Side-chain changes in a minibinder for a cyanobacterial response regulator

The target is a Cyanophyceae response regulator with CheY-like receiver, AAA-type ATPase, and DNA-binding domains.

Target sequence: MSNQNLTIRRVLIADDDDDSRIMLSFLLEEEGWQVEEASNGKEALEKVIEEQPDLVILDNRMPELTGVEVYQQLKSQGIEMPIVLTTAHGYLEELALNFGIPYFVSKPYDIPKLLQTIESAYREYRH

Starting binder sequence: SEFEREVAALPEEDRAEFRLSSAELARQIGPDAVRRLRFAAREYRGGPEIMLRILRKFAPVPV

Predicted structure:
């Protein structure tokens, strides 16, 4: 059997709320992603470097480093990859634009919009 | 809660499948994990429909 049809896109989900992380992990596995998890910003940063996922989803409110701080540290290290920022607040768009984060989703999630944002981030990275 | 009211509003066949698939998933990963998944569904618009989609994939039951 050819391994080419078994190539799986890998996502790191970073969220300190176990319940939120579990639900998103199930959803992305259902969409065909292989999921890695982090429960805080420091772990997320370490796993991006060690595991080299194809996409990272960062909740902004995390201990150690916030999602924005993780994004900024990756950018400062010259790591270019798709990153989607998530938050429970409705004004994330302004915060994301102030820090140059092009992909963000606010809770409560609209699943078509969430998945479209993830796919858009992934596709633009491949450019 | 709002989620439980939304589950009750599903068509009867979907409500029955929701209960059966939830029980099957609870056998696989434990009832606490299924309870946590139901609570997390509140962060999603249309949570019960999404959870049913996940349940069908990970704990399908004959219906």
């Amino acid at each position: 059997m050819s391994n080419q049809n078994l190539t799986i896109r890998r996502v790191l989900i970073a969220d300190d709320d176990d319940d939120s992380r579990i639900m998103l992990s199930f959803l992305l596995e259902e969409e065909g992603w292989q999921v890695e998890e982090a429960s805080n910003g420091k772990e997320a940063l370490e796993k991006v470097i060690e595991e080299q996922p194809d996409l990272v989803i960062l909740d902004n409110r995390m201990p150690e480093l916030t999602g924005v701080e993780v994004y900024q540290q990756l950018k400062s290290q010259g790591i270019e990859m798709p990153i989607v920022l998530t938050t429970a607040h409705g004004y994330l768009e302004e915060l994301a634009l102030n820090f140059g984060i092009p992909y963000f989703v606010s809770k409560p999630y609209d699943i078509p919009k969430l998945l479209q944002t993830i796919e858009s981030a992934y596709r633009e990275y491949r450019h | 809660s709002e989620f439980e009211r939304e589950v009750a509003a599903l068509p009867e066949e979907d409500r029955a499948e929701f209960r059966l698939s939830s029980a099957e998933l609870a056998r696989q990963i434990g009832p606490d994990a299924v309870r946590r998944l139901r609570f997390a569904a509140r962060e999603y618009r249309g949570g019960p429909e999404i959870m049913l989609r996940i349940l069908r994939k990970f704990a399908p039951v004959p219906v």

All structures and binding outcomes here are computed predictions, and none has been measured.

1. What does p.Ile54Phe do in the binder's fourth helix? Predicted binding is reduced. Ile54 rests against the target's hydrophobic Met23, Phe26 and Leu27. The larger ring may fit poorly in this setting, but the variant has no reliable pose to show why. The starting sequence remains the working design.

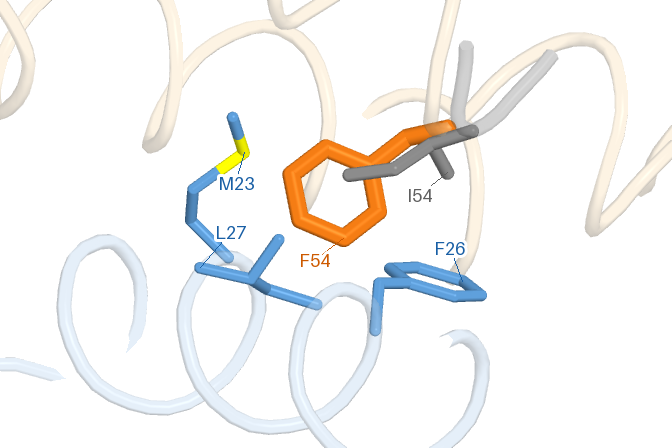
The p.Ile54Phe variant laid onto the earlier pose, with the old side chain gray, the new one orange, and target Met23, Phe26 and Leu27 blue. In every panel, a dashed line is a polar contact in that particular model; the discussion ignores those that don't recur across predictions.

2. Can one ring replace another further along that helix, with p.Phe58His? Predicted affinity falls, and the change is dropped. Binder Phe58 leans on target Phe26, whereas the histidine variant cannot be placed with confidence. A smaller, more polar ring is plausibly a poorer partner for phenylalanine.

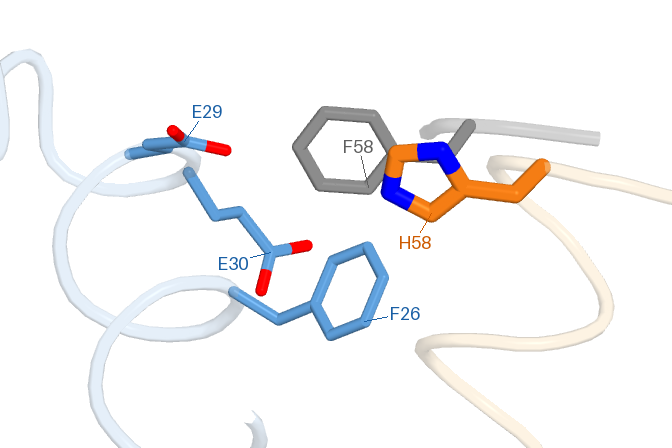
The p.Phe58His site beside target Phe26, Glu29 and Glu30.

3. What follows from p.Arg53His, also in the fourth helix? Predicted binding is essentially unchanged, and Arg53 stays. The arginine forms salt bridges with target Glu30 and Glu31, while histidine only grazes Phe26 and Glu30. Binder Lys57 picks up a salt bridge to Glu30, which may offset the loss.

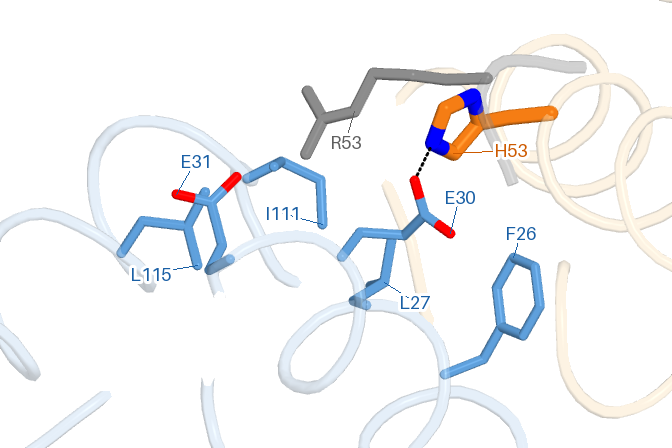
The p.Arg53His site with target Phe26, Leu27, Glu30 and Glu31.

4. How does the third helix take p.Glu43Trp? The change is predicted to destabilize the complex and is set aside. Although close to the target's acidic Asp17, Glu43 hydrogen-bonds to Ser20, forms a salt bridge with Lys107 and pairs backbones with Tyr109. Tryptophan yields no dependable pose, and its bulk probably suits this polar site poorly.

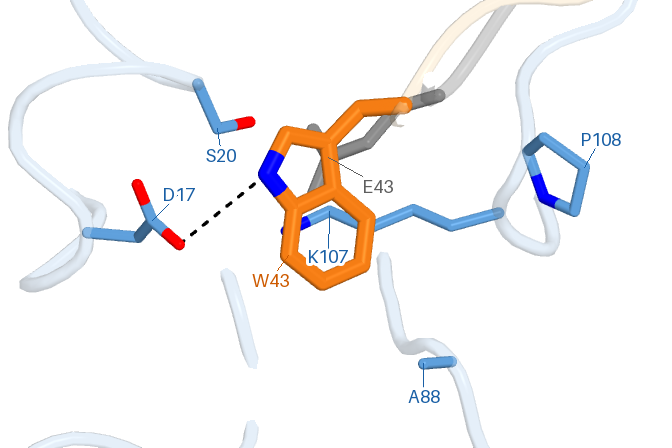
The p.Glu43Trp site among target Asp17, Ser20, Lys107 and Pro108.

5. And p.Arg36His, earlier in the same helix? Predicted binding is reduced, so Arg36 is kept. It lies against target Asp19 and forms a salt bridge with it. The variant's placement is uncertain, but a shorter, mostly uncharged histidine would be unlikely to preserve that pairing.

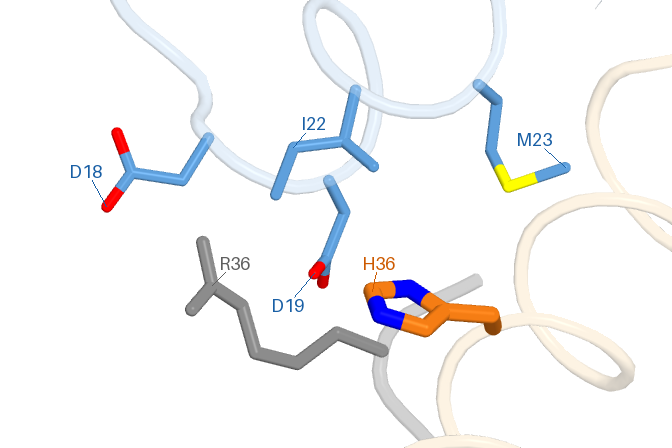
The p.Arg36His site near target Asp18, Asp19, Ile22 and Met23.

6. Does moving a side-chain branch matter, as in p.Ile54Leu? Predicted affinity falls, and the working design stands. Isoleucine's contacts with target Met23, Phe26 and Leu27 give way to an unsettled pose. Since both residues are similarly sized and hydrophobic, shape seems to matter here.

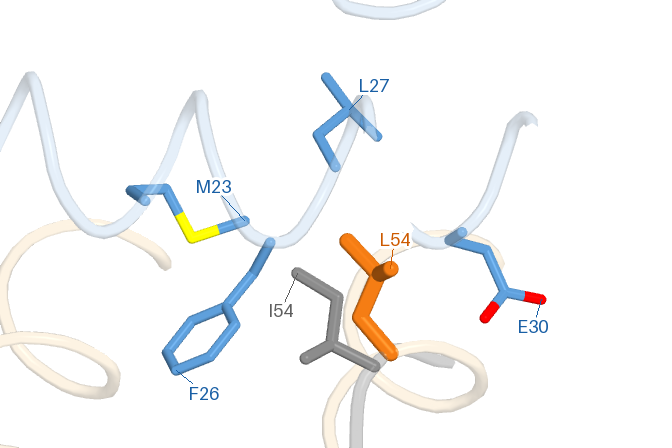
The p.Ile54Leu site with target Met23, Phe26, Leu27 and Glu30.

7. What happens when p.Arg45Glu reverses a charge in the loop between those helices? Predicted binding is improved, and Glu45 enters the working design. Both residues touch target Pro108, Tyr109 and Asp110 and make a backbone hydrogen bond with Tyr109. Glutamate even brings a like charge near Asp110, so the contacts do not explain the gain.

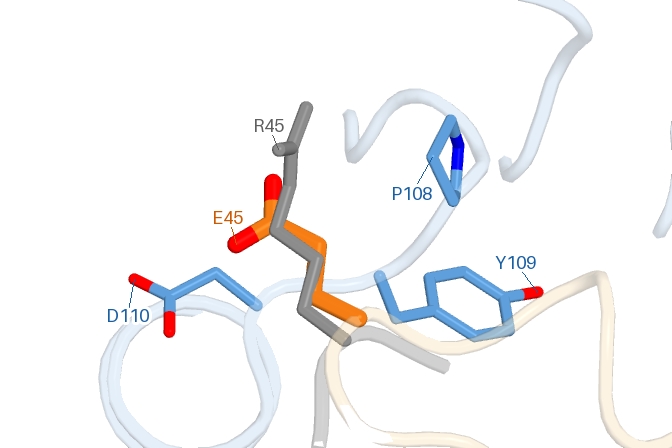
The p.Arg45Glu site alongside target Pro108, Tyr109 and Asp110.

8. With Glu45 in place, what does p.Ile54Phe do? Predicted affinity rises sharply, and Phe54 is carried forward. Ile54 now touches only Met23 and Phe26 on the target; the ring keeps these and reaches Ile22, although binder Ala41 loses contact with Met23. Phenylalanine may cover this hydrophobic patch more fully. Only residue 45 differs from trial 1, so a change's effect can depend on the rest of the binder.

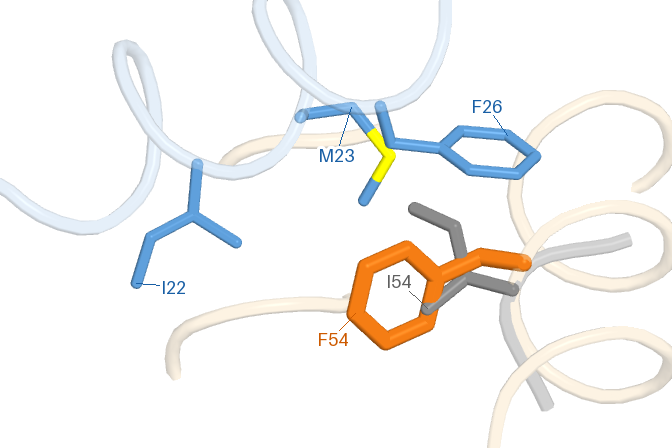
The p.Ile54Phe site with target Ile22, Met23 and Phe26.

9. What comes of adding a hydroxyl through p.Phe58Tyr? Predicted binding stays about the same, and Phe58 is retained. Phenylalanine sits against target Phe26, while tyrosine merely brushes Phe26 and Glu29. Taken with the histidine result, this hints that a six-membered aromatic ring suits the position, even with lighter contact.

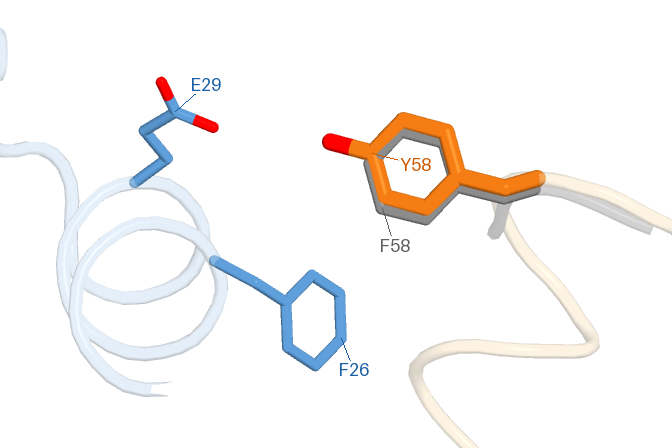
The p.Phe58Tyr site beside target Phe26 and Glu29.

10. How does the third helix fare with p.Leu37Tyr+p.Glu43Ile? Predicted binding is greatly reduced, and neither change is kept. Leu37 touches target Asp19 and Ile22, and the Glu43 side chain bonds with target Ser20 and Lys107. The variant has no trustworthy pose. Tyrosine may crowd its site, and isoleucine cannot make those polar bonds, but their effects cannot be separated.

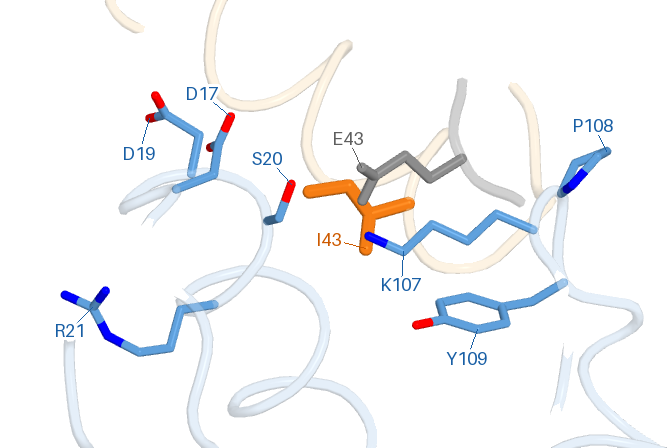
The p.Glu43Ile site, with the variant laid onto the earlier pose, near target Asp17, Ser20, Lys107 and Tyr109.

11. What about p.Glu45Arg+p.Ile50Trp, in the loop and fourth helix? The pair is predicted to destabilize the complex severely and is discarded. Beforehand, Glu45 lies along the target's Tyr109 loop and Ile50 nestles against its Met23, Leu27 and Ile111; afterwards, no clear pose emerges. Tryptophan may be too large, yet the variant also restores the Arg45 and Phe54 combination of trial 1, so either change could be responsible.

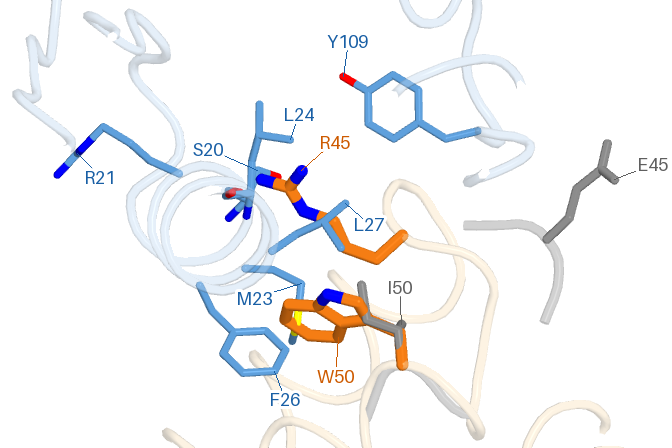
The p.Glu45Arg+p.Ile50Trp variant laid onto the earlier pose, with target Met23, Leu24, Phe26, Leu27 and Tyr109.

12. Where does p.Phe18Tyr+p.Ile50Leu lead? Predicted affinity rises, and both changes join the working design. Binder residue 18, in the second helix, makes no lasting target contact in either form. Leu50 keeps target Met23 and Ile111 and trades Leu27 for Phe26, while binder Glu45 loses contact with target Pro108. The repacking may help, but neither change is tested alone.

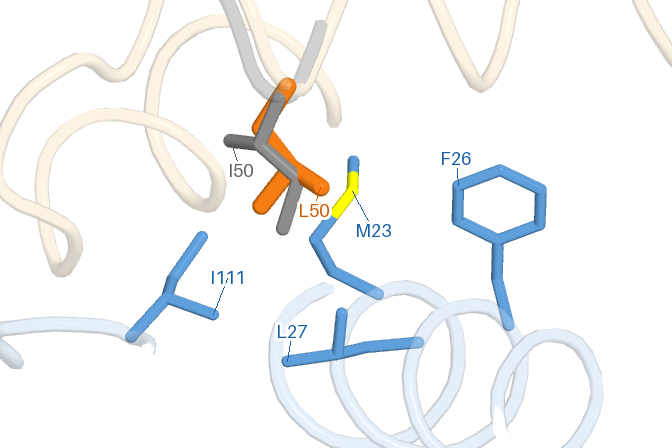
The p.Ile50Leu site among target Met23, Phe26, Leu27 and Ile111.

13. Can hydrophobic residues stand in for arginines, with p.Arg36Val+p.Arg53Leu? Predicted affinity falls steeply, so both arginines stay. Arg36 pairs with target Asp19, while Arg53 pairs with target Glu30 and rests on Phe26. The variant cannot be reliably positioned. Losing the salt bridges is a likely cause, though each change's share is unknown.

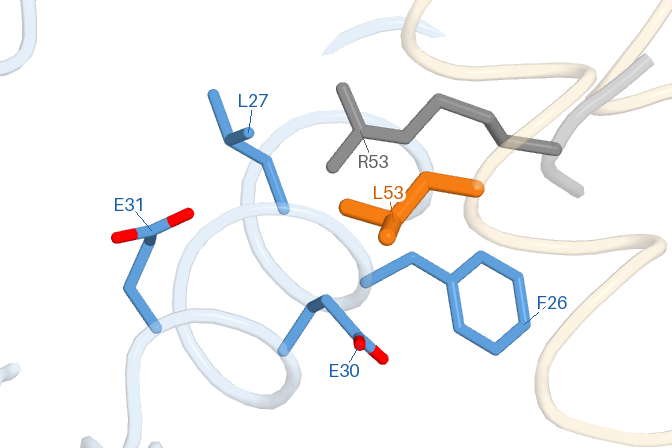
The p.Arg53Leu site with target Phe26, Leu27, Glu30 and Glu31.

14. What does a longer side chain do in the third helix, through p.Ala40Met? Predicted binding is much reduced, and Ala40 remains. Alanine sits against target Asp19, whereas methionine meets Phe26 in a shifted pose. Binder Leu37, Glu45 and Leu50 lose their packing against target Asp19, Tyr109 and Ile111, respectively. The original arrangement apparently lacks room for methionine.

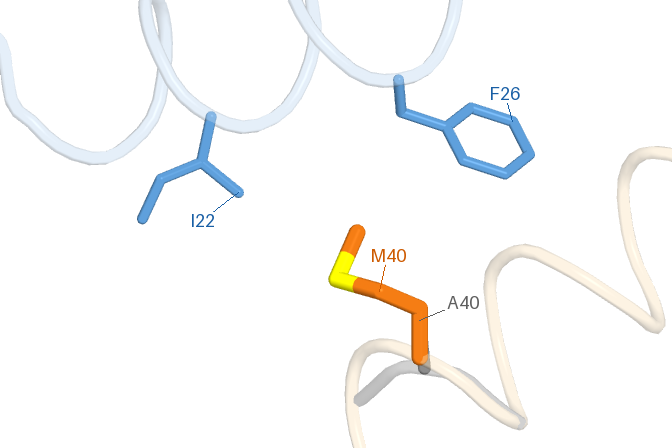
The p.Ala40Met site, with the old binder laid onto the new pose, beside target Ile22 and Phe26.

15. How does the fourth helix respond to p.Phe54Leu? The change is predicted to destabilize the complex strongly, and Phe54 is kept. Leucine still touches target Met23 and Phe26 but misses Ile22. As in trial 8, the ring's broader reach appears valuable in a binder carrying Glu45.

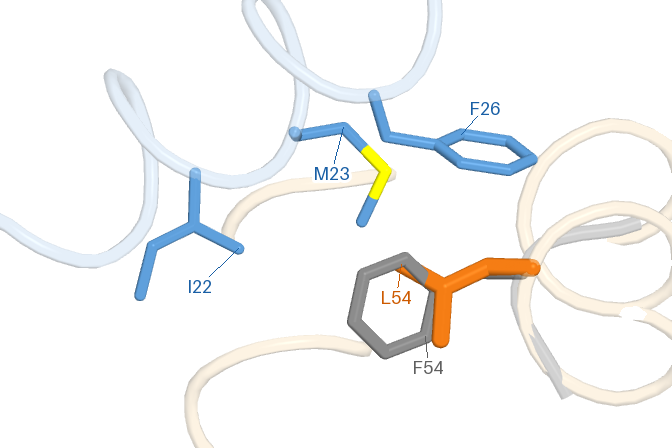
The p.Phe54Leu site with target Ile22, Met23 and Phe26.

16. What do neutral polar residues bring to the third helix, in p.Ala40Ser+p.Glu43Gln? Predicted binding is about unchanged, and the pair is not adopted. Ser40 keeps alanine's contact with target Asp19 and adds a hydrogen bond to its backbone. Gln43 retains the bonds to target Ser20 and Tyr109, replacing the Lys107 salt bridge with a hydrogen bond. Binder Leu37 loses target Met23, so small gains and losses may cancel.

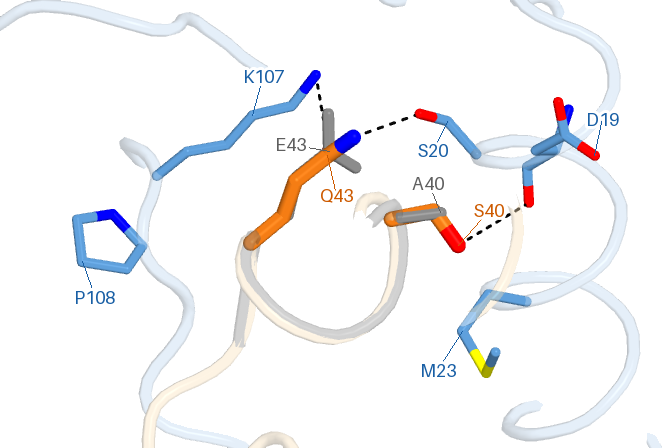
The p.Ala40Ser+p.Glu43Gln sites with target Asp19, Ser20, Met23 and Lys107.

The best design overall comes from trial 12 and carries p.Phe18Tyr+p.Arg45Glu+p.Ile50Leu+p.Ile54Phe. Its predicted binding is greatly improved over the start, and its interface is modelled with confidence.

Final binder sequence: SEFEREVAALPEEDRAEYRLSSAELARQIGPDAVRRLRFAAREYEGGPELMLRFLRKFAPVPV

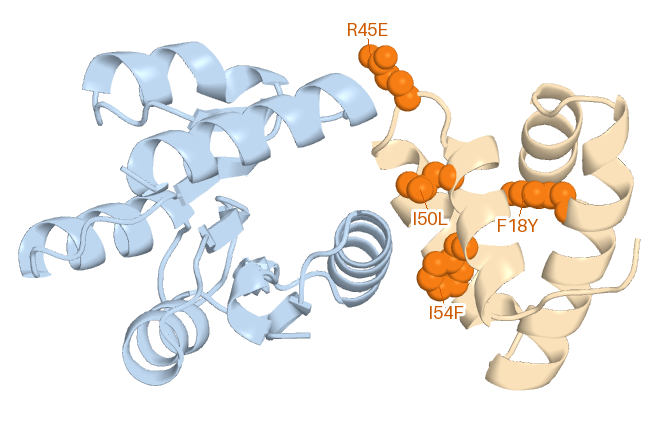
The whole final complex, with the target pale blue, the binder pale orange and side chains that differ from the start as orange spheres.

What, then, does this target want from a binder? The predictions favor hydrophobic cover for its Ile22, Met23, Phe26 and Ile111, supplied by binder Leu37, Tyr44, Leu50, Phe54 and Phe58, with tyrosine tolerated at 58. Phe54 is favored when accompanied by Glu45, whose backbone bonds to target Tyr109.

Around that patch, they favor polar partners: binder Arg36 for target Asp19, and binder Glu43 for target Ser20 and Lys107. Binder position 40 is best kept small, and Ser40 with Gln43 does about as well as Ala40 with Glu43. Target Glu30 appears to suit a positive partner, either binder Arg53 or Lys57.

The predictions disfavor bulky replacements at binder positions 40 and 43, leucine at 54, histidine at 36 or 58, and making 36 and 53 hydrophobic together. Tyr37 and Trp50 also warrant caution, though each appears only alongside another change.